Side-chain substitutions in a nanobody against a Paenibacillus regulator

The target was a helix-turn-helix transcriptional regulator from Paenibacillus.

Target sequence, possibly a single domain of the protein: MRVDRLLSMLLIISGKGAVTGKELAEHFEVSLRTIYRDIEKISEAGIPIASSSGKGGGYYIMDSYNISSLFLNRMRLIRL

Starting nanobody, numbered sequentially along the chain: DVQLVESGGGLVQPGGSLRLSCAASGRTSSVKLLGWFRQAPGKEREFIGAINRSGFLLYYAVSEKGRFTISRDNSKNTLYLQMNSLRPEDTAVYYCAAILGLFPPFKPEDVHYWGQGTLVTVSS

Co-folded model of the target and the binder:
């Protein structure tokens, strides 16, 4: 389910710090393009995500984000 | 069509800071990703970073880790680049870019519209 994947992806990124698109694609068994679309959708729900390329890079939740905002944005993701 | 106009370039000492602005106008509703590239003398344009329309998805080149911050103000349709701890190798023409795709890697070929650029010179 797409909603379940988006919520699981958000939890993985929030918990691990830096997670590459390739790691997410392998974990969820979807294409890299699907991961990029999912990340865009998560950002449209108001969740601040950043990415850096290169070794040690990947997607991460920006430092200003807190747990209360995560809960509210999870409710927005359910509406997708 | 989209018009992009950069401002804020100039001469700054090593270790200094500078904030660049890019005013976007025209058919901006079709632009999903706005970003910054730079071109140092004798080099190709290189990606610095980008931000999506919502402002909640940011991409950065790893070379700029921690020194540069991209933001946007959608009420003014303006993109910003805050540059800190500037070094002589940051000397370049800085370009605002409307990027076609949302998917990395971002190359100059992925840019639909360019600004005219603003020169940043870092020198003592």
């Amino acid at each position: 389910m797409r909603v379940d994947r988006l919520l699981s992806m958000l939890l993985i990124i929030s918990g691990k710090g830096a997670v590459t698109g390739k790691e997410l694609a392998e974990h969820f068994e979807v294409s890299l393009r699907t991961i990029y679309r999912d990340i865009e959708k998560i950002s449209e729900a108001g969740i601040p995500i950043a990415s850096s390329s290169g070794k040690g890079g990947g997607y991460y939740i920006m430092d200003s984000y807190n747990i209360s905002s995560l809960f509210l944005n999870r409710m927005r993701l359910i509406r997708l | 069509d989209v018009q992009l106009v950069e401002s804020g370039g100039g001469l700054v000492q090593p270790g200094g800071s500078l904030r660049l602005s890019c005013a976007a106008s025209g058919r901006t509703s079709s632009v999903k990703l706005l970003g910054w590239f730079r071109q140092a003398p004798g080099k190709e344009r290189e990606f610095i970073g980008a931000i999506n329309r919502s402002g909640f998805l940011l991409y950065y080149a790893v070379s700029e880790k921690g020194r540069f911050t991209i933001s946007r103000d959608n009420s003014k349709n303006t993109l910003y680049l805050q540059m800190n701890s500037l070094r002589p190798e940051d000397t370049a023409v800085y370009y605002c870019a409307a990027i076609l795709g949302l998917f990395p890697p971002f190359k100059p070929e992925d840019v639909h519209y360019w600004g005219q650029g603003t020169l940043v010179t870092v020198s003592s």

Every structure and outcome described here came from a model's prediction, and none was measured in an experiment.

1. Phe56→Ser, in the binder's CDR2 loop, was predicted to diminish binding relative to the starting design. The phenylalanine had rested against target Ser43, Gly46, Ile47 and Pro48, where a helix gives way to a loop, while its backbone hydrogen-bonded to that of target Ile49. The serine variant could not be placed reliably, so its contacts were unknown, but a small polar group was probably a poor replacement for a broad ring. The starting design remained the running best.

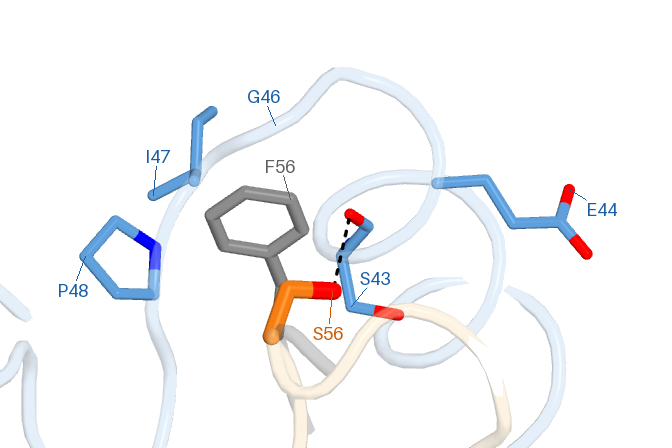
Binder Phe56→Ser near target Ser43, Gly46, Ile47 and Pro48, with the old side chain in gray, the new one in orange and target residues in blue. The close-ups each come from a single predicted structure, whose polar contacts are dashed; only those that persist from model to model count as bonds in the text.

2. Phe103→Val, in CDR3, left predicted binding about the same. Phenylalanine had touched target Arg33 and Tyr36, whereas valine reached only Tyr36. Elsewhere, binder Lys32 gained a salt bridge to target Glu40, and binder Ser54 a hydrogen bond to target Ser43. Either the ring contributed little or these gains offset its loss. The substitution was not kept.

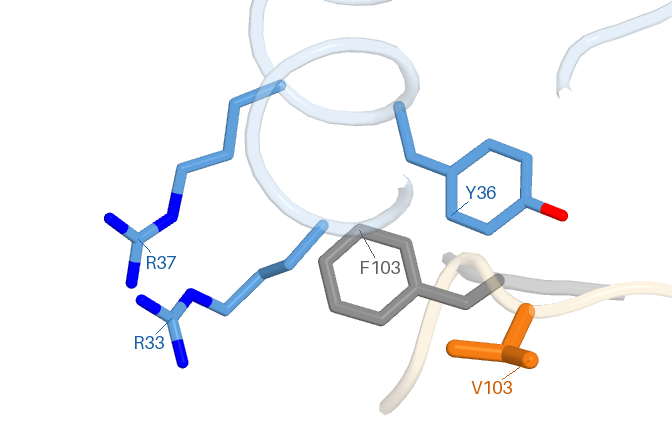
Binder Phe103→Val beside target Arg33, Tyr36 and Arg37.

3. Gly101→Glu, also in CDR3, was predicted to boost binding. Neither residue made a lasting contact with the target, and binder Tyr60 lost its backbone hydrogen bond to target Ser53, so the contacts did not explain the gain. Replacing a flexible glycine may have steadied the loop. This variant became the running best.

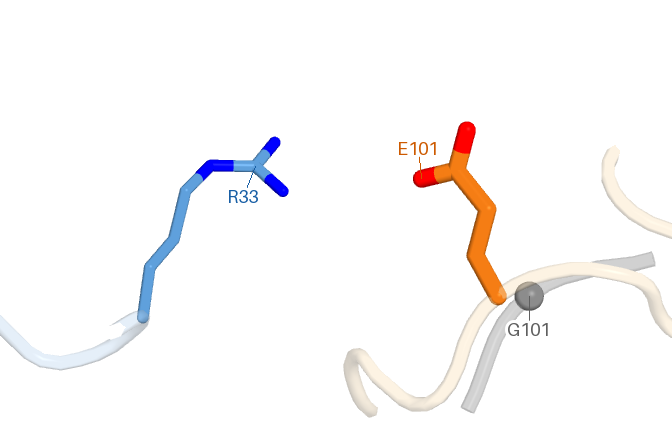
Binder Gly101→Glu shown with target Arg33.

4. Phe56→Ile was predicted to destabilize the complex severely. Where phenylalanine had covered target Ser43 and the loop from Gly46 to Pro48, the isoleucine variant yielded no trustworthy arrangement of the two proteins. Since isoleucine is also hydrophobic, the result suggested that this position needed the ring's flat shape or reach as well as its nonpolar character.

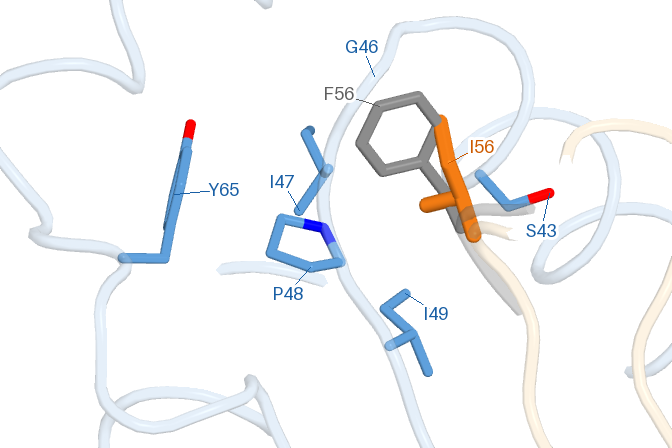
Binder Phe56→Ile among target Ser43, Gly46, Ile47, Pro48, Ile49 and Tyr65.

5. Phe56→Ser, this time in the design carrying Glu101, was predicted to diminish binding sharply. Serine preserved the backbone pairing with target Ile49, touched target Ser43 and hydrogen-bonded to its backbone, but it gave up the packing on Gly46, Ile47 and Pro48. Added contacts from binder Tyr60 to target Ser53 and from binder Val62 to target Gly54 did not compensate. The ring's coverage of the target loop appeared to be the important loss.

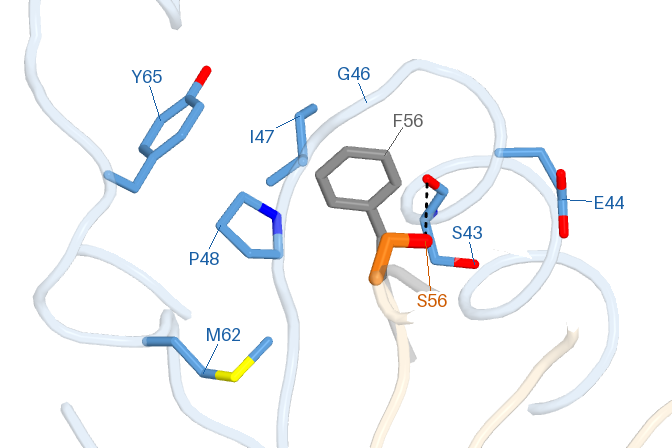
Binder Phe56→Ser with target Ser43, Gly46, Ile47, Pro48 and their neighbors.

6. With Phe106→Tyr in CDR3, the complex was predicted to be stabilized. Phenylalanine had made no consistent contact, while tyrosine leaned on Ser53 in a target loop. Binder Tyr60 also recovered its backbone hydrogen bond to that serine, and binder Ser54 gained a hydrogen bond to target Ser43. A hydroxyl plausibly made the ring a better match for the polar stretch around Ser53. Tyr106 joined Glu101 in the running best.

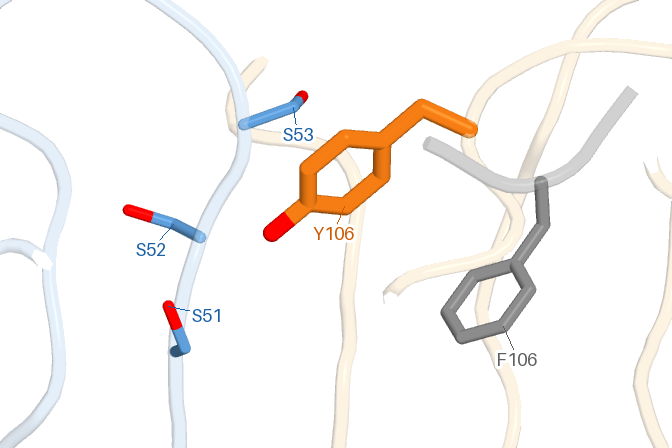
Binder Phe106→Tyr next to target Ser51, Ser52 and Ser53.

7. Leu102→Val, in CDR3, was predicted to diminish binding greatly. Leucine had lain against Glu40 on the target helix, and valine only grazed it. Although glutamate ends in a charge, its stem offers a nonpolar surface, and valine, shorter by one carbon, probably lacked the reach to use it. Leucine stayed.

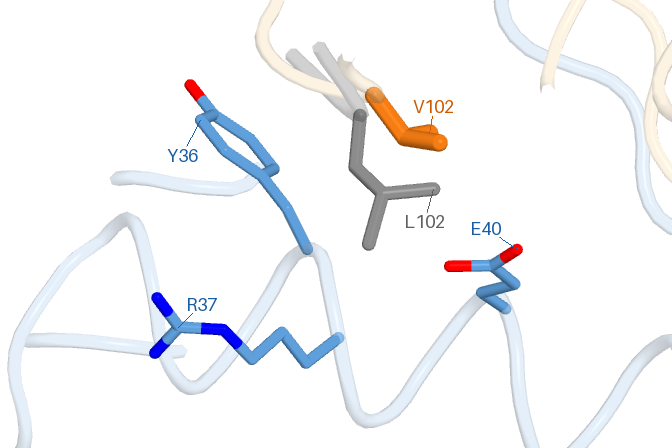
Binder Leu102→Val alongside target Tyr36, Arg37 and Glu40.

8. Phe103→Gly was predicted to stabilize the complex. The ring's packing on target Tyr36 dwindled to a faint touch, but the binder moved into a new position. There, binder Leu102 gained contacts with target Tyr36 and Arg37, and binder Tyr106 hydrogen-bonded to target Ser51. Because valine had made little difference here, the benefit may have required removing the side chain altogether, or the backbone freedom peculiar to glycine. The running best now carried Glu101, Gly103 and Tyr106.

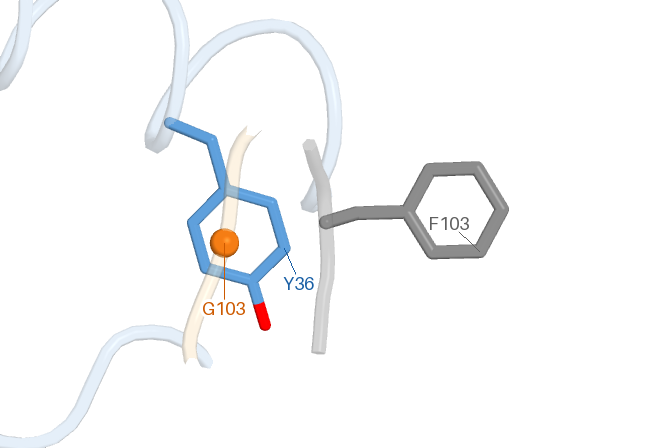
Binder Phe103→Gly beside target Tyr36.

9. Leu58→Ile, in CDR2, was predicted to destabilize the complex markedly. Both residues formed backbone hydrogen bonds with Ile49 and Ser51 of a target strand, and isoleucine even added a contact with target Met62, so the contacts alone did not account for the drop. The binder did shift, however. Isoleucine branches at the beta carbon, right beside the backbone, and that bulk may have fitted poorly where the two chains paired.

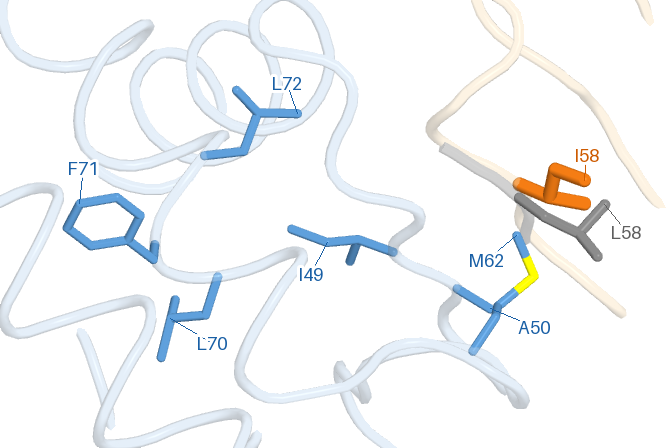
Binder Leu58→Ile with target Ile49, Ala50, Met62 and Leu70 to Leu72.

10. For Ser54→Arg in CDR2, the prediction was greatly diminished binding. Serine had hydrogen-bonded to target Ser43 and sat against Glu44. Arginine still touched Glu44 and bonded to its backbone, but formed no salt bridge. The binder moved, and despite some new packing elsewhere, its Phe56 lost target Ile47 and Pro48 as well as the backbone bond to Ile49. Making room for the long side chain seemed to pull this neighbor out of place.

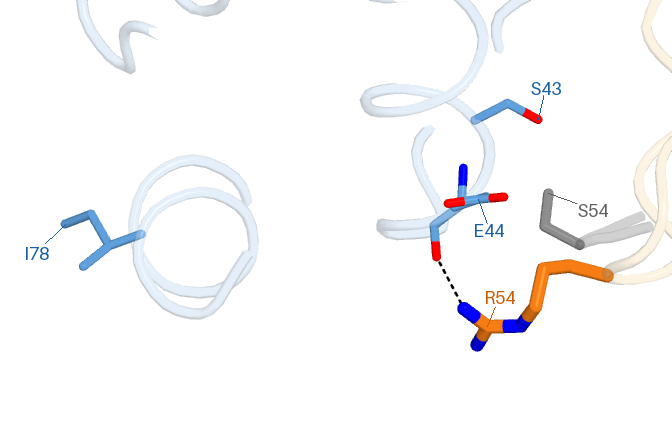
Binder Ser54→Arg near target Ser43, Glu44 and Ile78.

11. Leu57→Val, in CDR2, was predicted to destabilize the complex substantially. Leucine had bridged Ile39 in the target helix and Ile49 in the strand, whereas valine merely brushed Ala50. In the altered pose, binder Ser54 lost target Ser43 and Glu44, and binder Phe56 lost target Gly46, although binder Asn52 and Leu58 picked up some packing. Valine was probably too short to span the hydrophobic patch between the two isoleucines.

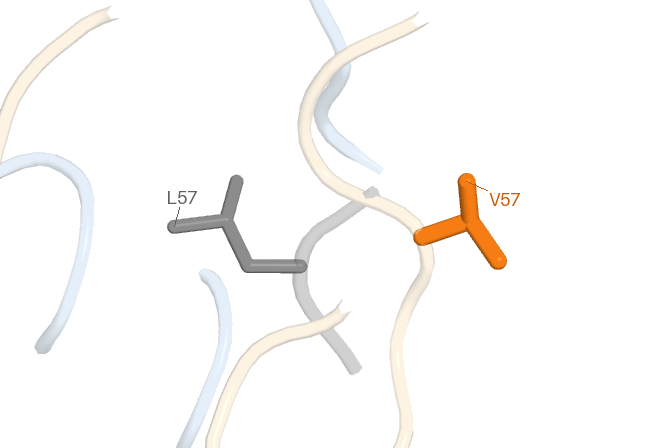
Binder Leu57→Val, with the old binder laid onto the new pose and no target residue near enough to draw.

12. Leu58→Val was predicted to diminish binding by a wide margin. Like isoleucine, valine held the backbone bonds to target Ile49 and Ser51 and touched Met62 as the binder shifted. Binder Asn52 lost its hydrogen bond to target Glu40, and binder Tyr60 came away from target Ser51 and Ser52. Gains that included a salt bridge from binder Lys32 to target Glu40 did not make up the difference. Branching beside the backbone again looked like the cause.

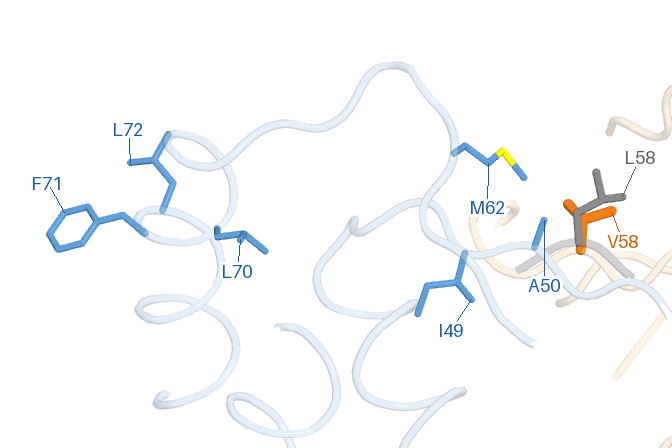
Binder Leu58→Val with target Ile49, Ala50, Met62 and Leu70 to Leu72.

13. Gly103→Arg was predicted to destabilize the complex. Arginine, like glycine, hardly met target Tyr36, so its bulk bought no real contact. The binder repositioned, trading the hydrogen bond from its Asn52 to target Glu40 for a salt bridge from its Lys32, and its Tyr60 stopped packing against target Ser51 and Ser52. The favored pose seemed easier to reach without a side chain here, and glycine was retained.

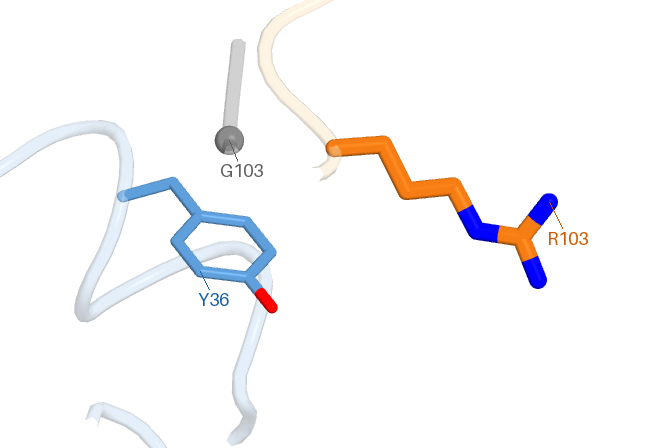
Binder Gly103→Arg beside target Tyr36.

14. Tyr59→Asn, in the binder's CDR2, was predicted to diminish binding steeply. The tyrosine had pressed against target Ser51 and the target's own Tyr59, hydrogen-bonding to the latter. Asparagine offered only a hydrogen bond to Ser51. As the pose changed, binder Tyr60 also lost its packing on target Ser51 and Ser52 and its hydrogen bond to target Tyr60. A polar group alone apparently could not replace a ring lying across the target's strands.

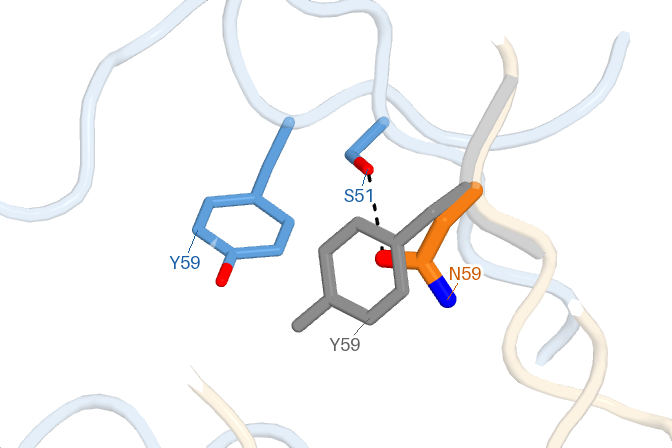
Binder Tyr59→Asn facing target Ser51 and Tyr59.

15. With Tyr59→Arg, the complex was predicted to be strongly destabilized. No dependable pose emerged, so there were no new contacts to compare with the tyrosine's hold on target Ser51 and Tyr59. Arginine is long and can donate hydrogen bonds, which suggested, together with the asparagine result, that the aromatic ring itself mattered.

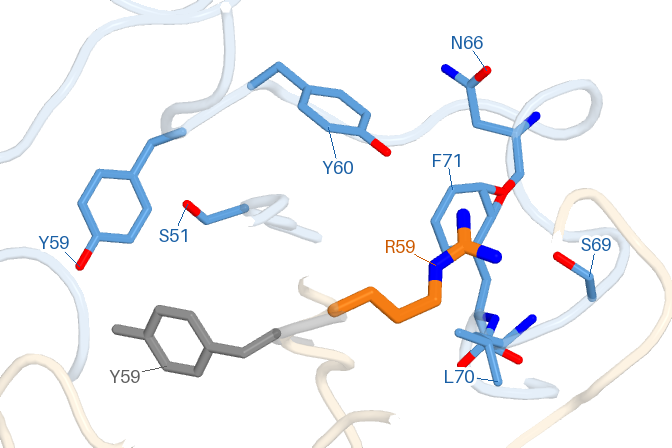
Binder Tyr59→Arg, laid onto the earlier design's pose, with target residues including Ser51, Tyr59 and Tyr60.

16. Asn52→Leu, in CDR2, was predicted to diminish binding. The asparagine had hydrogen-bonded to target Glu40 and Ser43, while leucine could only rest against Glu40. Binder Ser54 also lost its contacts with target Ser43 and Glu44, though binder Lys32 gained a salt bridge to Glu40. As the two side chains are similar in size, this polar face of the helix probably preferred a hydrogen-bonding partner.

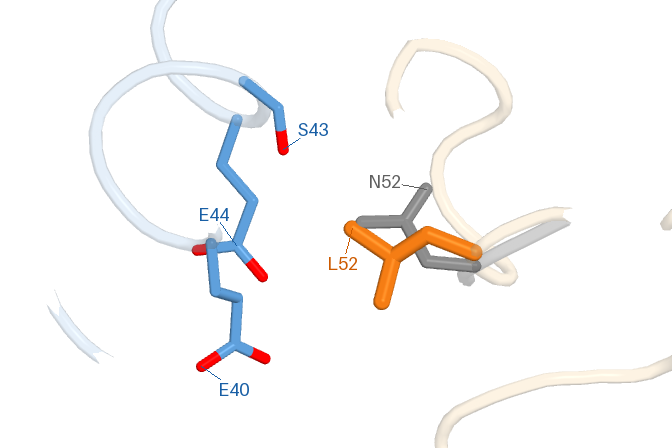
Binder Asn52→Leu near target Glu40, Ser43 and Glu44.

17. Ser54→Lys was predicted to destabilize the complex severely. Lysine stayed against target Glu44 without forming a salt bridge, and the hydrogen bond to Ser43 disappeared. As with arginine, the binder shifted and its Phe56 was parted from target Ile47, Pro48 and Ile49. Both results suggested that a long, positive side chain did not fit here, even with a glutamate close by.

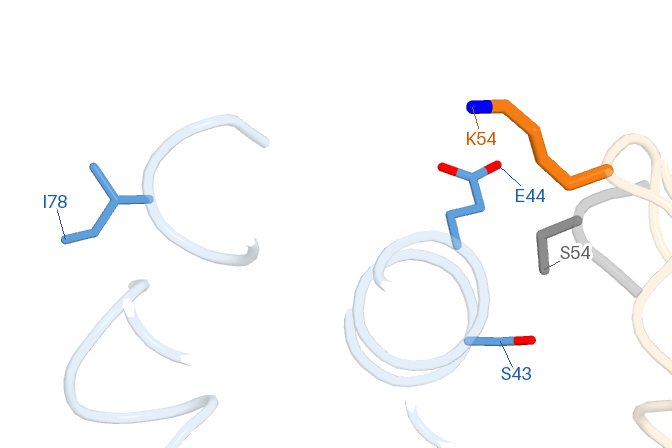
Binder Ser54→Lys near target Ser43, Glu44 and Ile78.

18. Leu58→Tyr left the predicted stability of the complex essentially unchanged. The binder shifted, but tyrosine maintained the backbone bonds to target Ile49 and Ser51 and added packing on Ala50 and Met62. There was evidently room for a large residue, which supported the idea that isoleucine and valine had suffered from their beta branching. The running best kept its leucine.

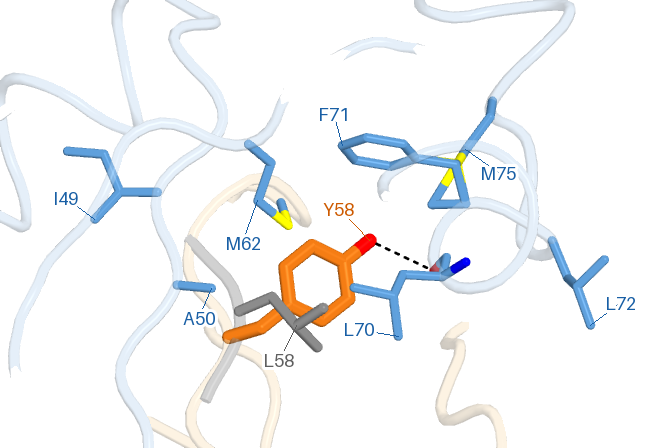
Binder Leu58→Tyr with target Ile49, Ala50, Met62, Leu70 to Leu72 and Met75.

The best design overall was variant 8, which combined Gly101→Glu, Phe103→Gly and Phe106→Tyr. It was predicted to bind far better than the starting nanobody, and its interface was modelled with confidence.

Final sequence: DVQLVESGGGLVQPGGSLRLSCAASGRTSSVKLLGWFRQAPGKEREFIGAINRSGFLLYYAVSEKGRFTISRDNSKNTLYLQMNSLRPEDTAVYYCAAILELGPPYKPEDVHYWGQGTLVTVSS

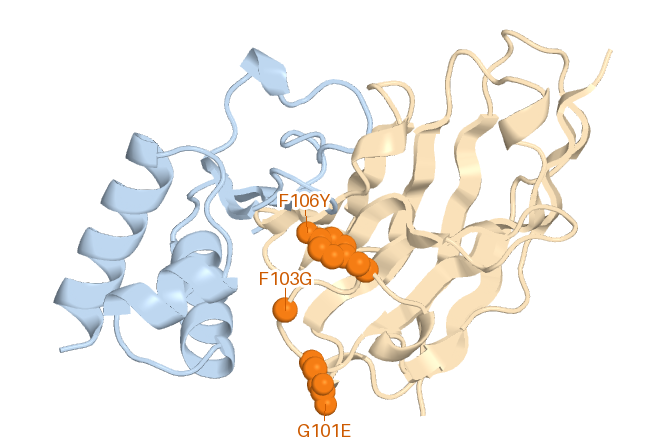
The whole final complex, with the target in pale blue, the binder in pale orange and the side chains that differ from the start as orange spheres.

The predictions favored a binder that paired its backbone with the target's, using binder residues 56, 58 and 60 against target Ile49, Ser51 and Ser53. Around that pairing, they favored an aromatic ring at binder position 56 to cover the target loop from Gly46 to Pro48, leucine at 57 to span target Ile39 and Ile49, and tyrosine at 59 to meet target Ser51 and Tyr59. Position 58 accepted leucine or tyrosine.

Along the target helix, small polar side chains fared best at binder positions 52 and 54, where asparagine and serine together engaged target Glu40, Ser43 and Glu44. In CDR3, the predictions favored leucine at 102 to reach target Tyr36, Arg37 and Glu40, glycine beside it at 103, and tyrosine at 106 against target Ser51 to Ser53. Glutamate at 101 helped for reasons the contacts did not reveal.

The changes to avoid, on these predictions, were removing the ring at 56 or 59, shortening the leucine at 57 or 102, putting a beta-branched residue at 58, making 52 nonpolar, and placing a long, positive side chain at 54 or 103.